# Nanobody edits against a MaoC-like domain-containing protein

The surface covered by this nanobody is a set of β-strands in the C-terminal half of its target, a MaoC-like domain-containing protein from Alicyclobacillaceae. Hydrophobic, polar and charged side chains lie close together there.

Target sequence: MKRQVEVGMELPELVKGPVTHTDLVKYSGASGDYNPIHTVESFAKAVGLGGVIAHGMLTMAYVGQLLTDYASNDADLVDYGVRFRSMVRPGDTITCKGTIVKVEPSDKGMLAYIQVQALTQNNEVVIKGNATLRFDR

Starting nanobody (VHH, 118 residues): EVQLVESGGGLVQAGGSLRLSCAASGSTFGGFPSRWYRQAPGKQRELVASIFGSGNIYYVDSVKGRFTISRDNAENTLYLQMNSLKPEDTAVYYCWDFPDDDTFREYWGQGTQVTVSS

In silico complex, binder last:
Amino acid sequence: MKRQVEVGMELPELVKGPVTHTDLVKYSGASGDYNPIHTVESFAKAVGLGGVIAHGMLTMAYVGQLLTDYASNDADLVDYGVRFRSMVRPGDTITCKGTIVKVEPSDKGMLAYIQVQALTQNNEVVIKGNATLRFDR
Amino acid sequence: EVQLVESGGGLVQAGGSLRLSCAASGSTFGGFPSRWYRQAPGKQRELVASIFGSGNIYYVDSVKGRFTISRDNAENTLYLQMNSLKPEDTAVYYCWDFPDDDTFREYWGQGTQVTVSS
């Protein structure tokens, strides 16, 4: 195995943002998710959100980028799931982190199990999740 | 404390079916993979099937098309449906889980005996 992958290793952090209102408008168009809670301030306030919030899928994609950047050409992402813990708003900067928590042999090489999270500039957890990378051999 | 309890084993004739269950307490299935292993007398424990948090599933070739792994979130239970059983399927079957509970420990059930007679 060419890449060193051990329990306790941290993935290189990925920092995204600050998230802008324009980012949310762009993501609505790109994703087809036109729910006005993401783009229309008055609507988001009226439904009790206090203002627009980012799409959960946008934040999930940030953490997905952390994983695919780490995997590079050396691994396949074979499982990835997240739980949303709090909302992301315009002005938030999102730091994505990952830690390898288990490594084991597989038929084609090695599996690495990774616990991931994303936090705001205020250290508020917005995502917790789990991923599995399969490294070839 | 995490506990995994298997049930549903027994004696069955070749060609028959059994459904194994593994009830979890102290944690829930999901997040990381859950698995069934088996160990025949005098052999090493071997992987039978895995189900990942996303629902992706892997089977060892010898059981493909005959066994189905599934889970029920409402019952917090992992299942193995075993059809077209063969004498070589005779083994103690073990439930395995690696729960996302920040302990980073794998857990094993005590096993349930499956005996397939010809």
């Amino acid at each position: 195995m060419k890449r060193q992958v051990e329990v306790g290793m941290e993935l290189p952090e990925l920092v995204k943002g600050p998230v802008t209102h324009t980012d949310l408008v762009k993501y609505s168009g790109a994703s087809g998710d036109y729910n006005p809670i993401h783009t229309v301030e008055s609507f988001a306030k009226a439904v009790g959100l206090g203002g627009v919030i980012a799409h959960g899928m946008l934040t999930m994609a940030y953490v997905g980028q952390l994983l695919t950047d780490y995997a590079s050409n050396d691994a396949d992402l074979v499982d990835y799931g997240v739980r949303f813990r709090s909302m992301v708003r315009p002005g938030d900067t999102i730091t994505c982190k990952g830690t390898i928590v288990k490594v084991e042999p597989s038929d084609k090489g090695m599996l690495a199990y990774i616990q991931v999270q994303a936090l705001t500039q205020n250290n508020e957890v917005v995502i917790k999740g789990n991923a599995t990378l399969r490294f070839d051999r | 404390e995490v506990q995994l309890v298997e049930s549903g084993g027994g004696l069955v004739q070749a060609g028959g079916s059994l459904r194994l269950s593994c009830a979890a307490s102290g944690s829930t299935f999901g997040g990381f993979p859950s698995r069934w292993y088996r160990q025949a007398p005098g052999k090493q424990r071997e992987l039978v099937a895995s189900i990942f948090g996303s629902g992706n599933i892997y089977y060892v070739d010898s059981v493909k098309g005959r066994f189905t792994i599934s889970r029920d979130n409402a019952e917090n239970t992992l299942y193995l449906q075993m059809n077209s059983l063969k004498p070589e399927d005779t083994a103690v079957y073990y439930c395995w889980d690696f729960p996302d509970d920040d302990t980073f420990r794998e857990y094993w059930g005590q096993g349930t005996q499956v005996t397939v007679s010809s």

All structures and binding effects described here come from calculation, not from experiment. Each candidate makes one edit to the incumbent, the best design so far, and is compared with it. Edits are always in the nanobody, which is numbered sequentially rather than by an antibody scheme.

## F52Y

The first candidate adds a hydroxyl to F52 in CDR2. The starting design has no reliable pose, so the phenylalanine has no contacts to report.

The edit is predicted to be advantageous, and this candidate becomes the incumbent. Y52 lies against target V78, D79 and T132. Tyrosine may suit this partly polar patch because it offers both a flat ring and a polar tip.

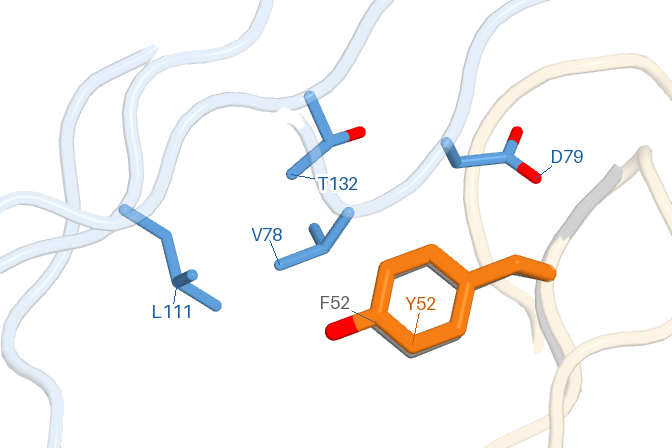
F52Y beside target V78, D79, L111 and T132, with the old side chain in gray, the new one in orange and target residues in blue. Only one of the repeated predictions is pictured each time, with dashes for its possible hydrogen bonds; the discussion ignores those that don't recur across predictions.

## D100S

In CDR3, D100 forms a salt bridge with target R83, hydrogen-bonds to Q115 and N130, and rests against N130. Serine is shorter and uncharged.

The substitution is predicted to be damaging and is not kept. The model no longer places the nanobody with confidence. A single hydroxyl probably cannot replace a carboxylate that serves several partners.

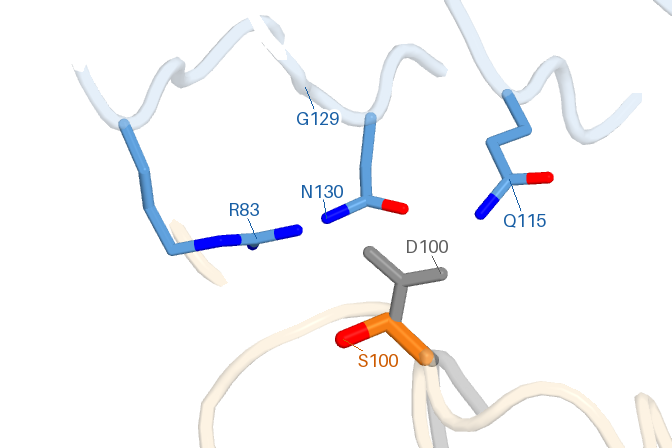
D100S with target R83, Q115, G129 and N130.

## Y52T

This candidate replaces the Y52 ring, which covers target V78, D79 and T132, with a small, branched threonine.

The change is predicted to be tolerated, with no clear gain or loss, so Y52 stays. T52 hydrogen-bonds to target D79. Elsewhere, nanobody N56 loses its hydrogen bond to the backbone of target V78, and nanobody F98 loses its packing on target Y113. The new polar contact may offset these losses.

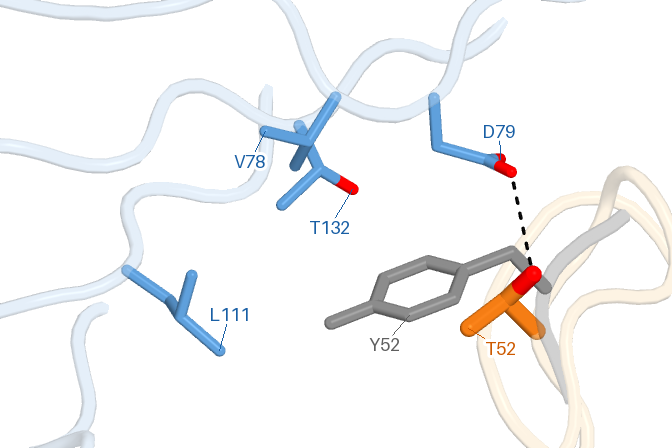
Y52T with target V78, D79, L111 and T132.

## N56L

N56 in CDR2 hydrogen-bonds to the backbone of target V78. Leucine is similar in size but nonpolar.

Leucine is predicted to be damaging, and the incumbent stands. No dependable pose emerges. Y52T lost the same bond at no net cost, so part of the problem may be a greasy side chain next to polar groups that it cannot satisfy.

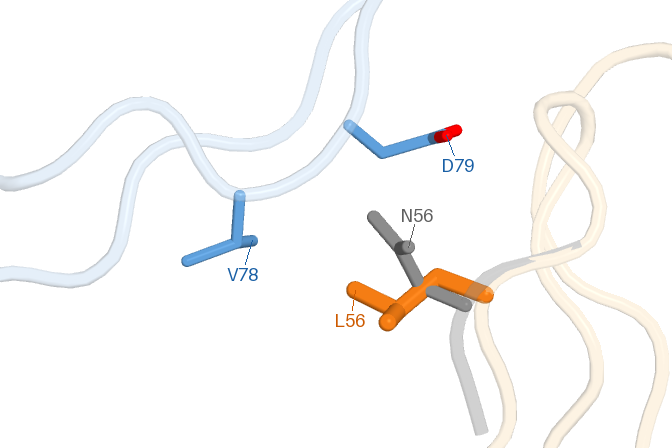
N56L with target V78 and D79.

## P33V

P33 in CDR1 packs against target Y113. Valine keeps a small hydrophobic side chain while releasing proline's constraint on the backbone.

This edit is predicted to be advantageous and joins F52Y in the incumbent. V33 still packs on Y113, and two hydrogen bonds appear elsewhere: nanobody N56 to target D79, and nanobody Y58 to target D107. Since the local partner is unchanged, the benefit may come from a small adjustment in how the loops sit.

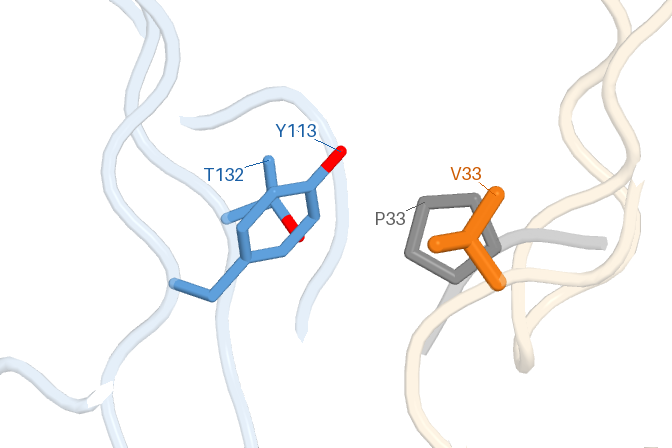
P33V with target Y113 and T132.

## F104S

Nanobody F104, in CDR3, lies against target V101 and Q115. The candidate exchanges its ring for a small polar serine.

The exchange is predicted to be strongly advantageous and is carried forward. S104 only grazes V101, but the backbones of nanobody G53 and D101 gain hydrogen bonds to target D79 and Q115, respectively. Nanobody D102 gives up its own bond to Q115. The ring may have been keeping the loops from settling against the strands, which would make its contacts more costly than useful.

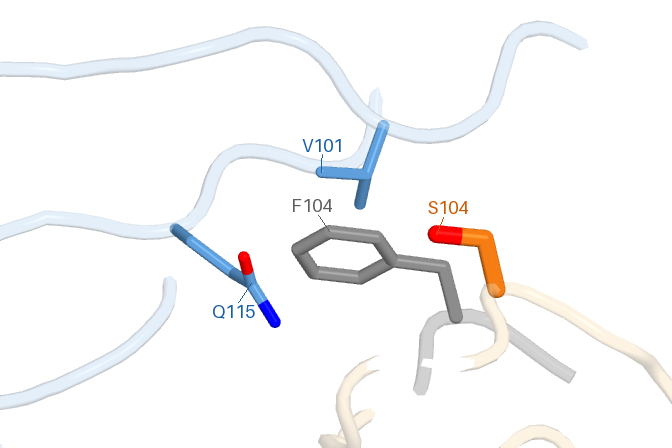
F104S in the nanobody, with target V101 and Q115.

## F32M

F32 in CDR1 touches target V101, Y113, I114, Q115 and N130. Methionine is also hydrophobic, but flexible and not aromatic.

Here the edit is predicted to be severely damaging, and F32 is retained. The variant has no trustworthy pose. A broad, rigid ring probably fills this site in a way that a narrow chain cannot.

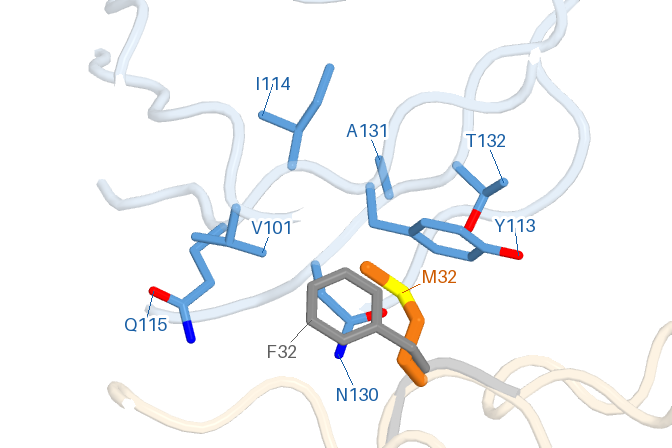
F32M overlaid on the incumbent's pose, with target V101, Y113, I114, Q115, N130, A131 and T132.

## R35L

R35 in CDR1 forms a salt bridge with target E104 and a hydrogen bond to target Y113. Leucine substitutes a shorter, uncharged hydrocarbon.

R35L is predicted to be highly damaging and is discarded. The placement of the nanobody becomes uncertain. Leucine can make neither of arginine's polar interactions, which is the likely cause.

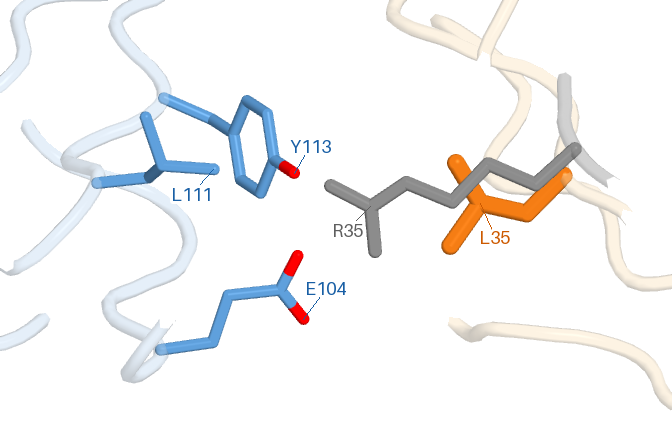
R35L with target E104, L111 and Y113.

## G31Y

G31 in CDR1 makes only glancing contact with target N130. This candidate gives the position a large aromatic side chain.

Tyrosine is predicted to be very damaging, so the incumbent is unchanged. Y31 merely brushes target R83 and N130. Nanobody W96 and F98 gain packing on target K102 and V101, respectively, but the backbone bond from nanobody G53 to target D79 disappears. The added bulk seems to shift the nanobody while contributing little itself.

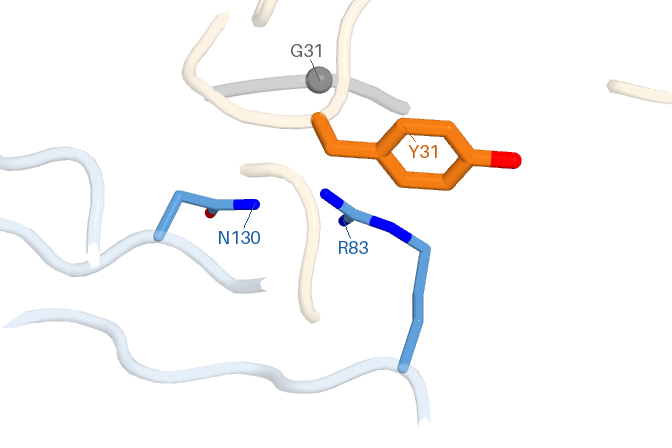
G31Y with target R83 and N130.

## G31H

The same glycine, lightly touching target N130, now becomes histidine, whose ring is smaller and more polar than tyrosine's.

This too is predicted to be severely damaging, and glycine remains. H31 packs on target R83, and nanobody F98 reaches target V101. However, the backbone bonds from nanobody G53 to target D79 and from nanobody D101 to target Q115 are both lost. Both rings cost the G53 bond, suggesting that the fit depends on glycine's small size or backbone freedom.

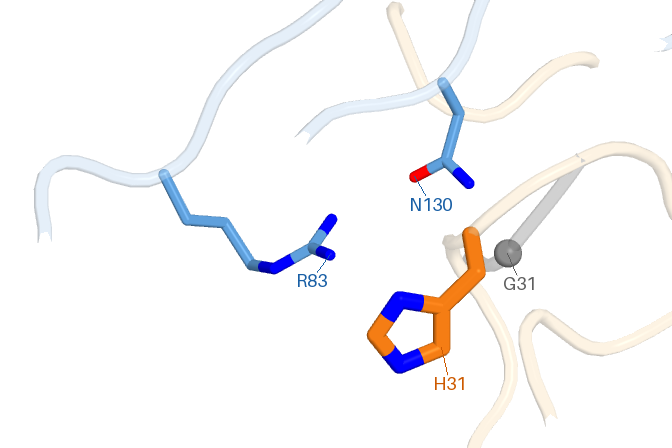
G31H with target R83 and N130.

## Y52F

Y52 still packs on target V78, D79 and T132. This candidate removes its hydroxyl, restoring the original phenylalanine in the current incumbent.

The reversion is predicted to be damaging and is dropped. F52 touches the same residues, so the contacts do not explain the difference. Tyrosine and the earlier threonine both carry a hydroxyl, which hints that some polarity is useful here.

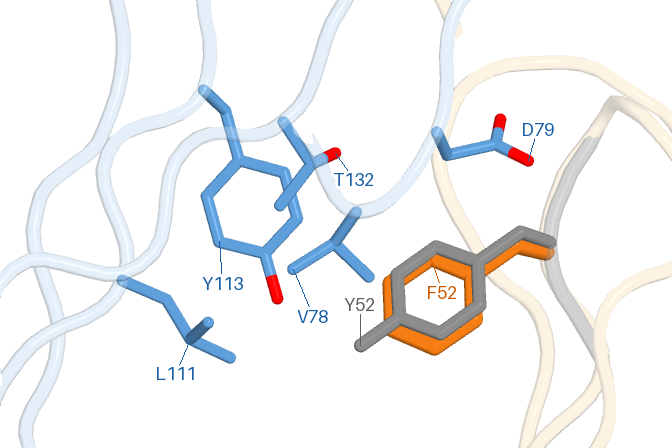
Y52F with target V78, D79, L111, Y113 and T132.

## D100E

In the current incumbent, D100 hydrogen-bonds to target Q115 and N130 and packs against N130. Glutamate keeps the charge and adds one methylene.

The longer acid is predicted to be strongly damaging, and D100 stays. E100 forms a salt bridge with target R83 and keeps the N130 contacts, but neither it nor the backbone of nanobody D101 bonds to target Q115 any longer. Together with D100S, this suggests that the site needs a carboxylate at aspartate's particular reach.

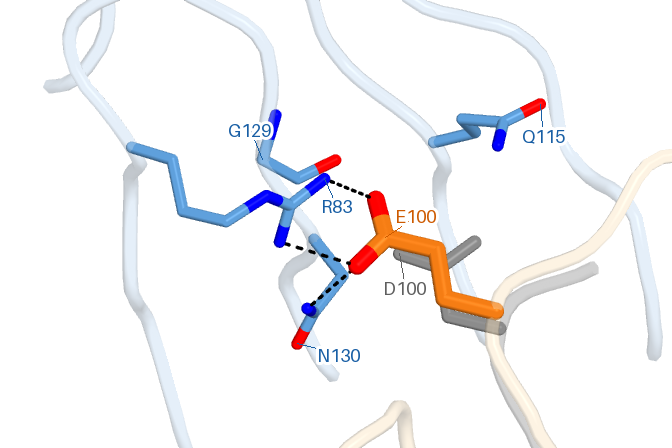
D100E with target R83, Q115, G129 and N130.

## R35V

This candidate returns to R35, the partner of target E104 and Y113, and puts a compact, β-branched valine in its place.

Valine is predicted to be highly damaging and is not adopted. As with leucine, the model finds no convincing pose. Hydrophobic residues of two shapes fare alike, pointing to a need for arginine's length, charge and hydrogen bonding.

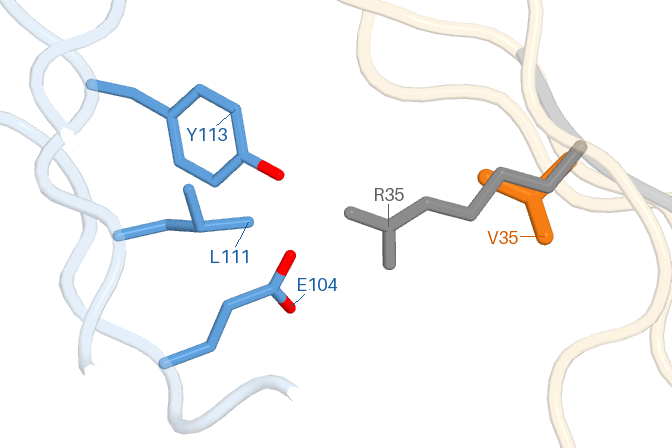
R35V with target E104, L111 and Y113.

## G53N

G53 in CDR2 hydrogen-bonds to target D79 through its backbone. Asparagine adds an amide side chain.

The addition is predicted to be damaging, leaving the incumbent in place. N53 keeps the backbone bond and both packs on and hydrogen-bonds to target N130, while nanobody F98 gains contact with target V101. However, nanobody E106 ends up close to target E104. Repulsion between these acids, or strain from replacing a loop glycine, may outweigh the new contacts.

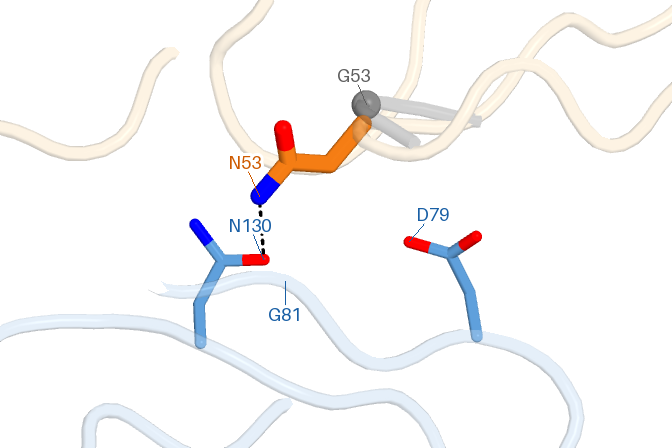
G53N with target D79, G81 and N130.

## S54N

S54 in CDR2 hydrogen-bonds to target D79 through both its backbone and its hydroxyl. Asparagine is also polar, but larger.

S54N is predicted to be very damaging, so serine is kept. The complex cannot be modelled with confidence. Serine's short reach probably lets both groups engage D79 at once, an arrangement that the longer amide would disturb.

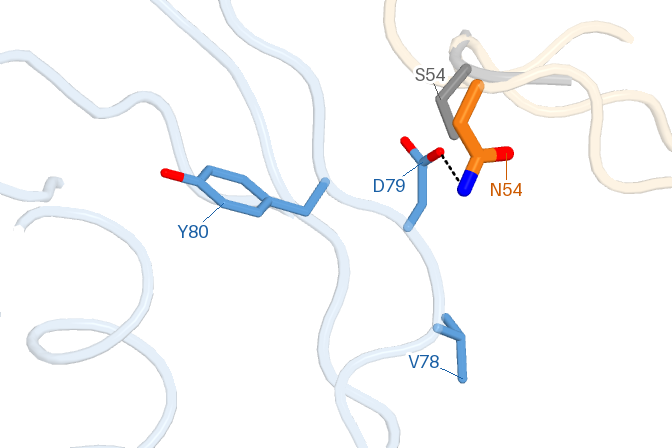
S54N with target V78, D79 and Y80.

## Y58E

Y58 in CDR2 now makes only marginal contact with target D107. Glutamate replaces the ring with a negative charge.

The acid is predicted to be advantageous, and the candidate becomes the incumbent. E58 forms a salt bridge with target R134, and nanobody F98 gains packing on target V101. That packing also appears in several poorer candidates, so the new charge pair is the likelier explanation.

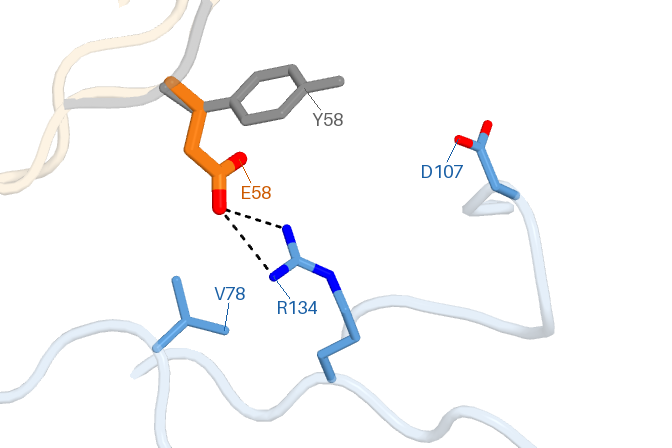
Y58E with target V78, D107 and R134.

## The resulting design

The best design overall carries P33V, F52Y, Y58E and F104S. It is predicted to be far better than the start, and its interface is modelled with confidence.

Final nanobody: EVQLVESGGGLVQAGGSLRLSCAASGSTFGGFVSRWYRQAPGKQRELVASIYGSGNIEYVDSVKGRFTISRDNAENTLYLQMNSLKPEDTAVYYCWDFPDDDTSREYWGQGTQVTVSS

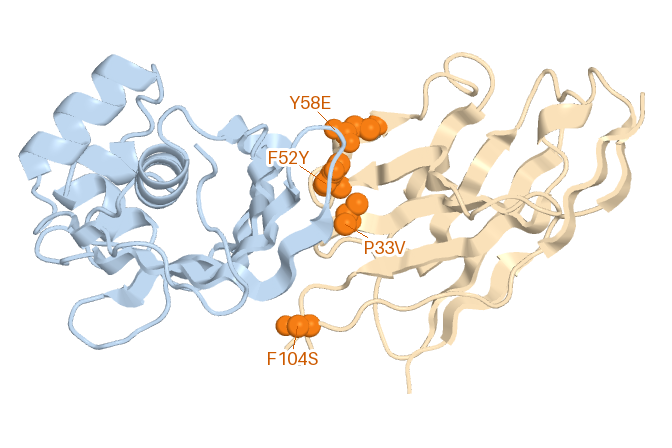
The whole final complex, with the target in pale blue, the nanobody in pale orange and the side chains that differ from the start as orange spheres.

## What this target wants from a binder

The predictions favor a hydrophobic core around target V101 and Y113, supplied by an aromatic ring at nanobody position 32 and a small valine at 33. Nanobody F98 also packs there, although no edit tests it.

Around this core they favor closely fitted polar groups. Target D79 takes hydrogen bonds from nanobody G53, S54 and N56, with Y52 packed alongside. Target Q115 and N130 suit the short acid of nanobody D100, and the neighboring D101 backbone also bonds to Q115. Complementary charges complete the interface: nanobody R35 pairs with target E104, nanobody E58 with target R134, and the untested nanobody E106 with target K102.

The predictions argue against rings at nanobody positions 31 and 104, larger residues at 53 and 54, methionine at 32, phenylalanine at 52, hydrophobic replacements at 35 and 56, and either serine or glutamate at 100. Extra contacts alone are a poor guide on this surface, where the favored designs preserve the backbone hydrogen bonds to target D79 and Q115.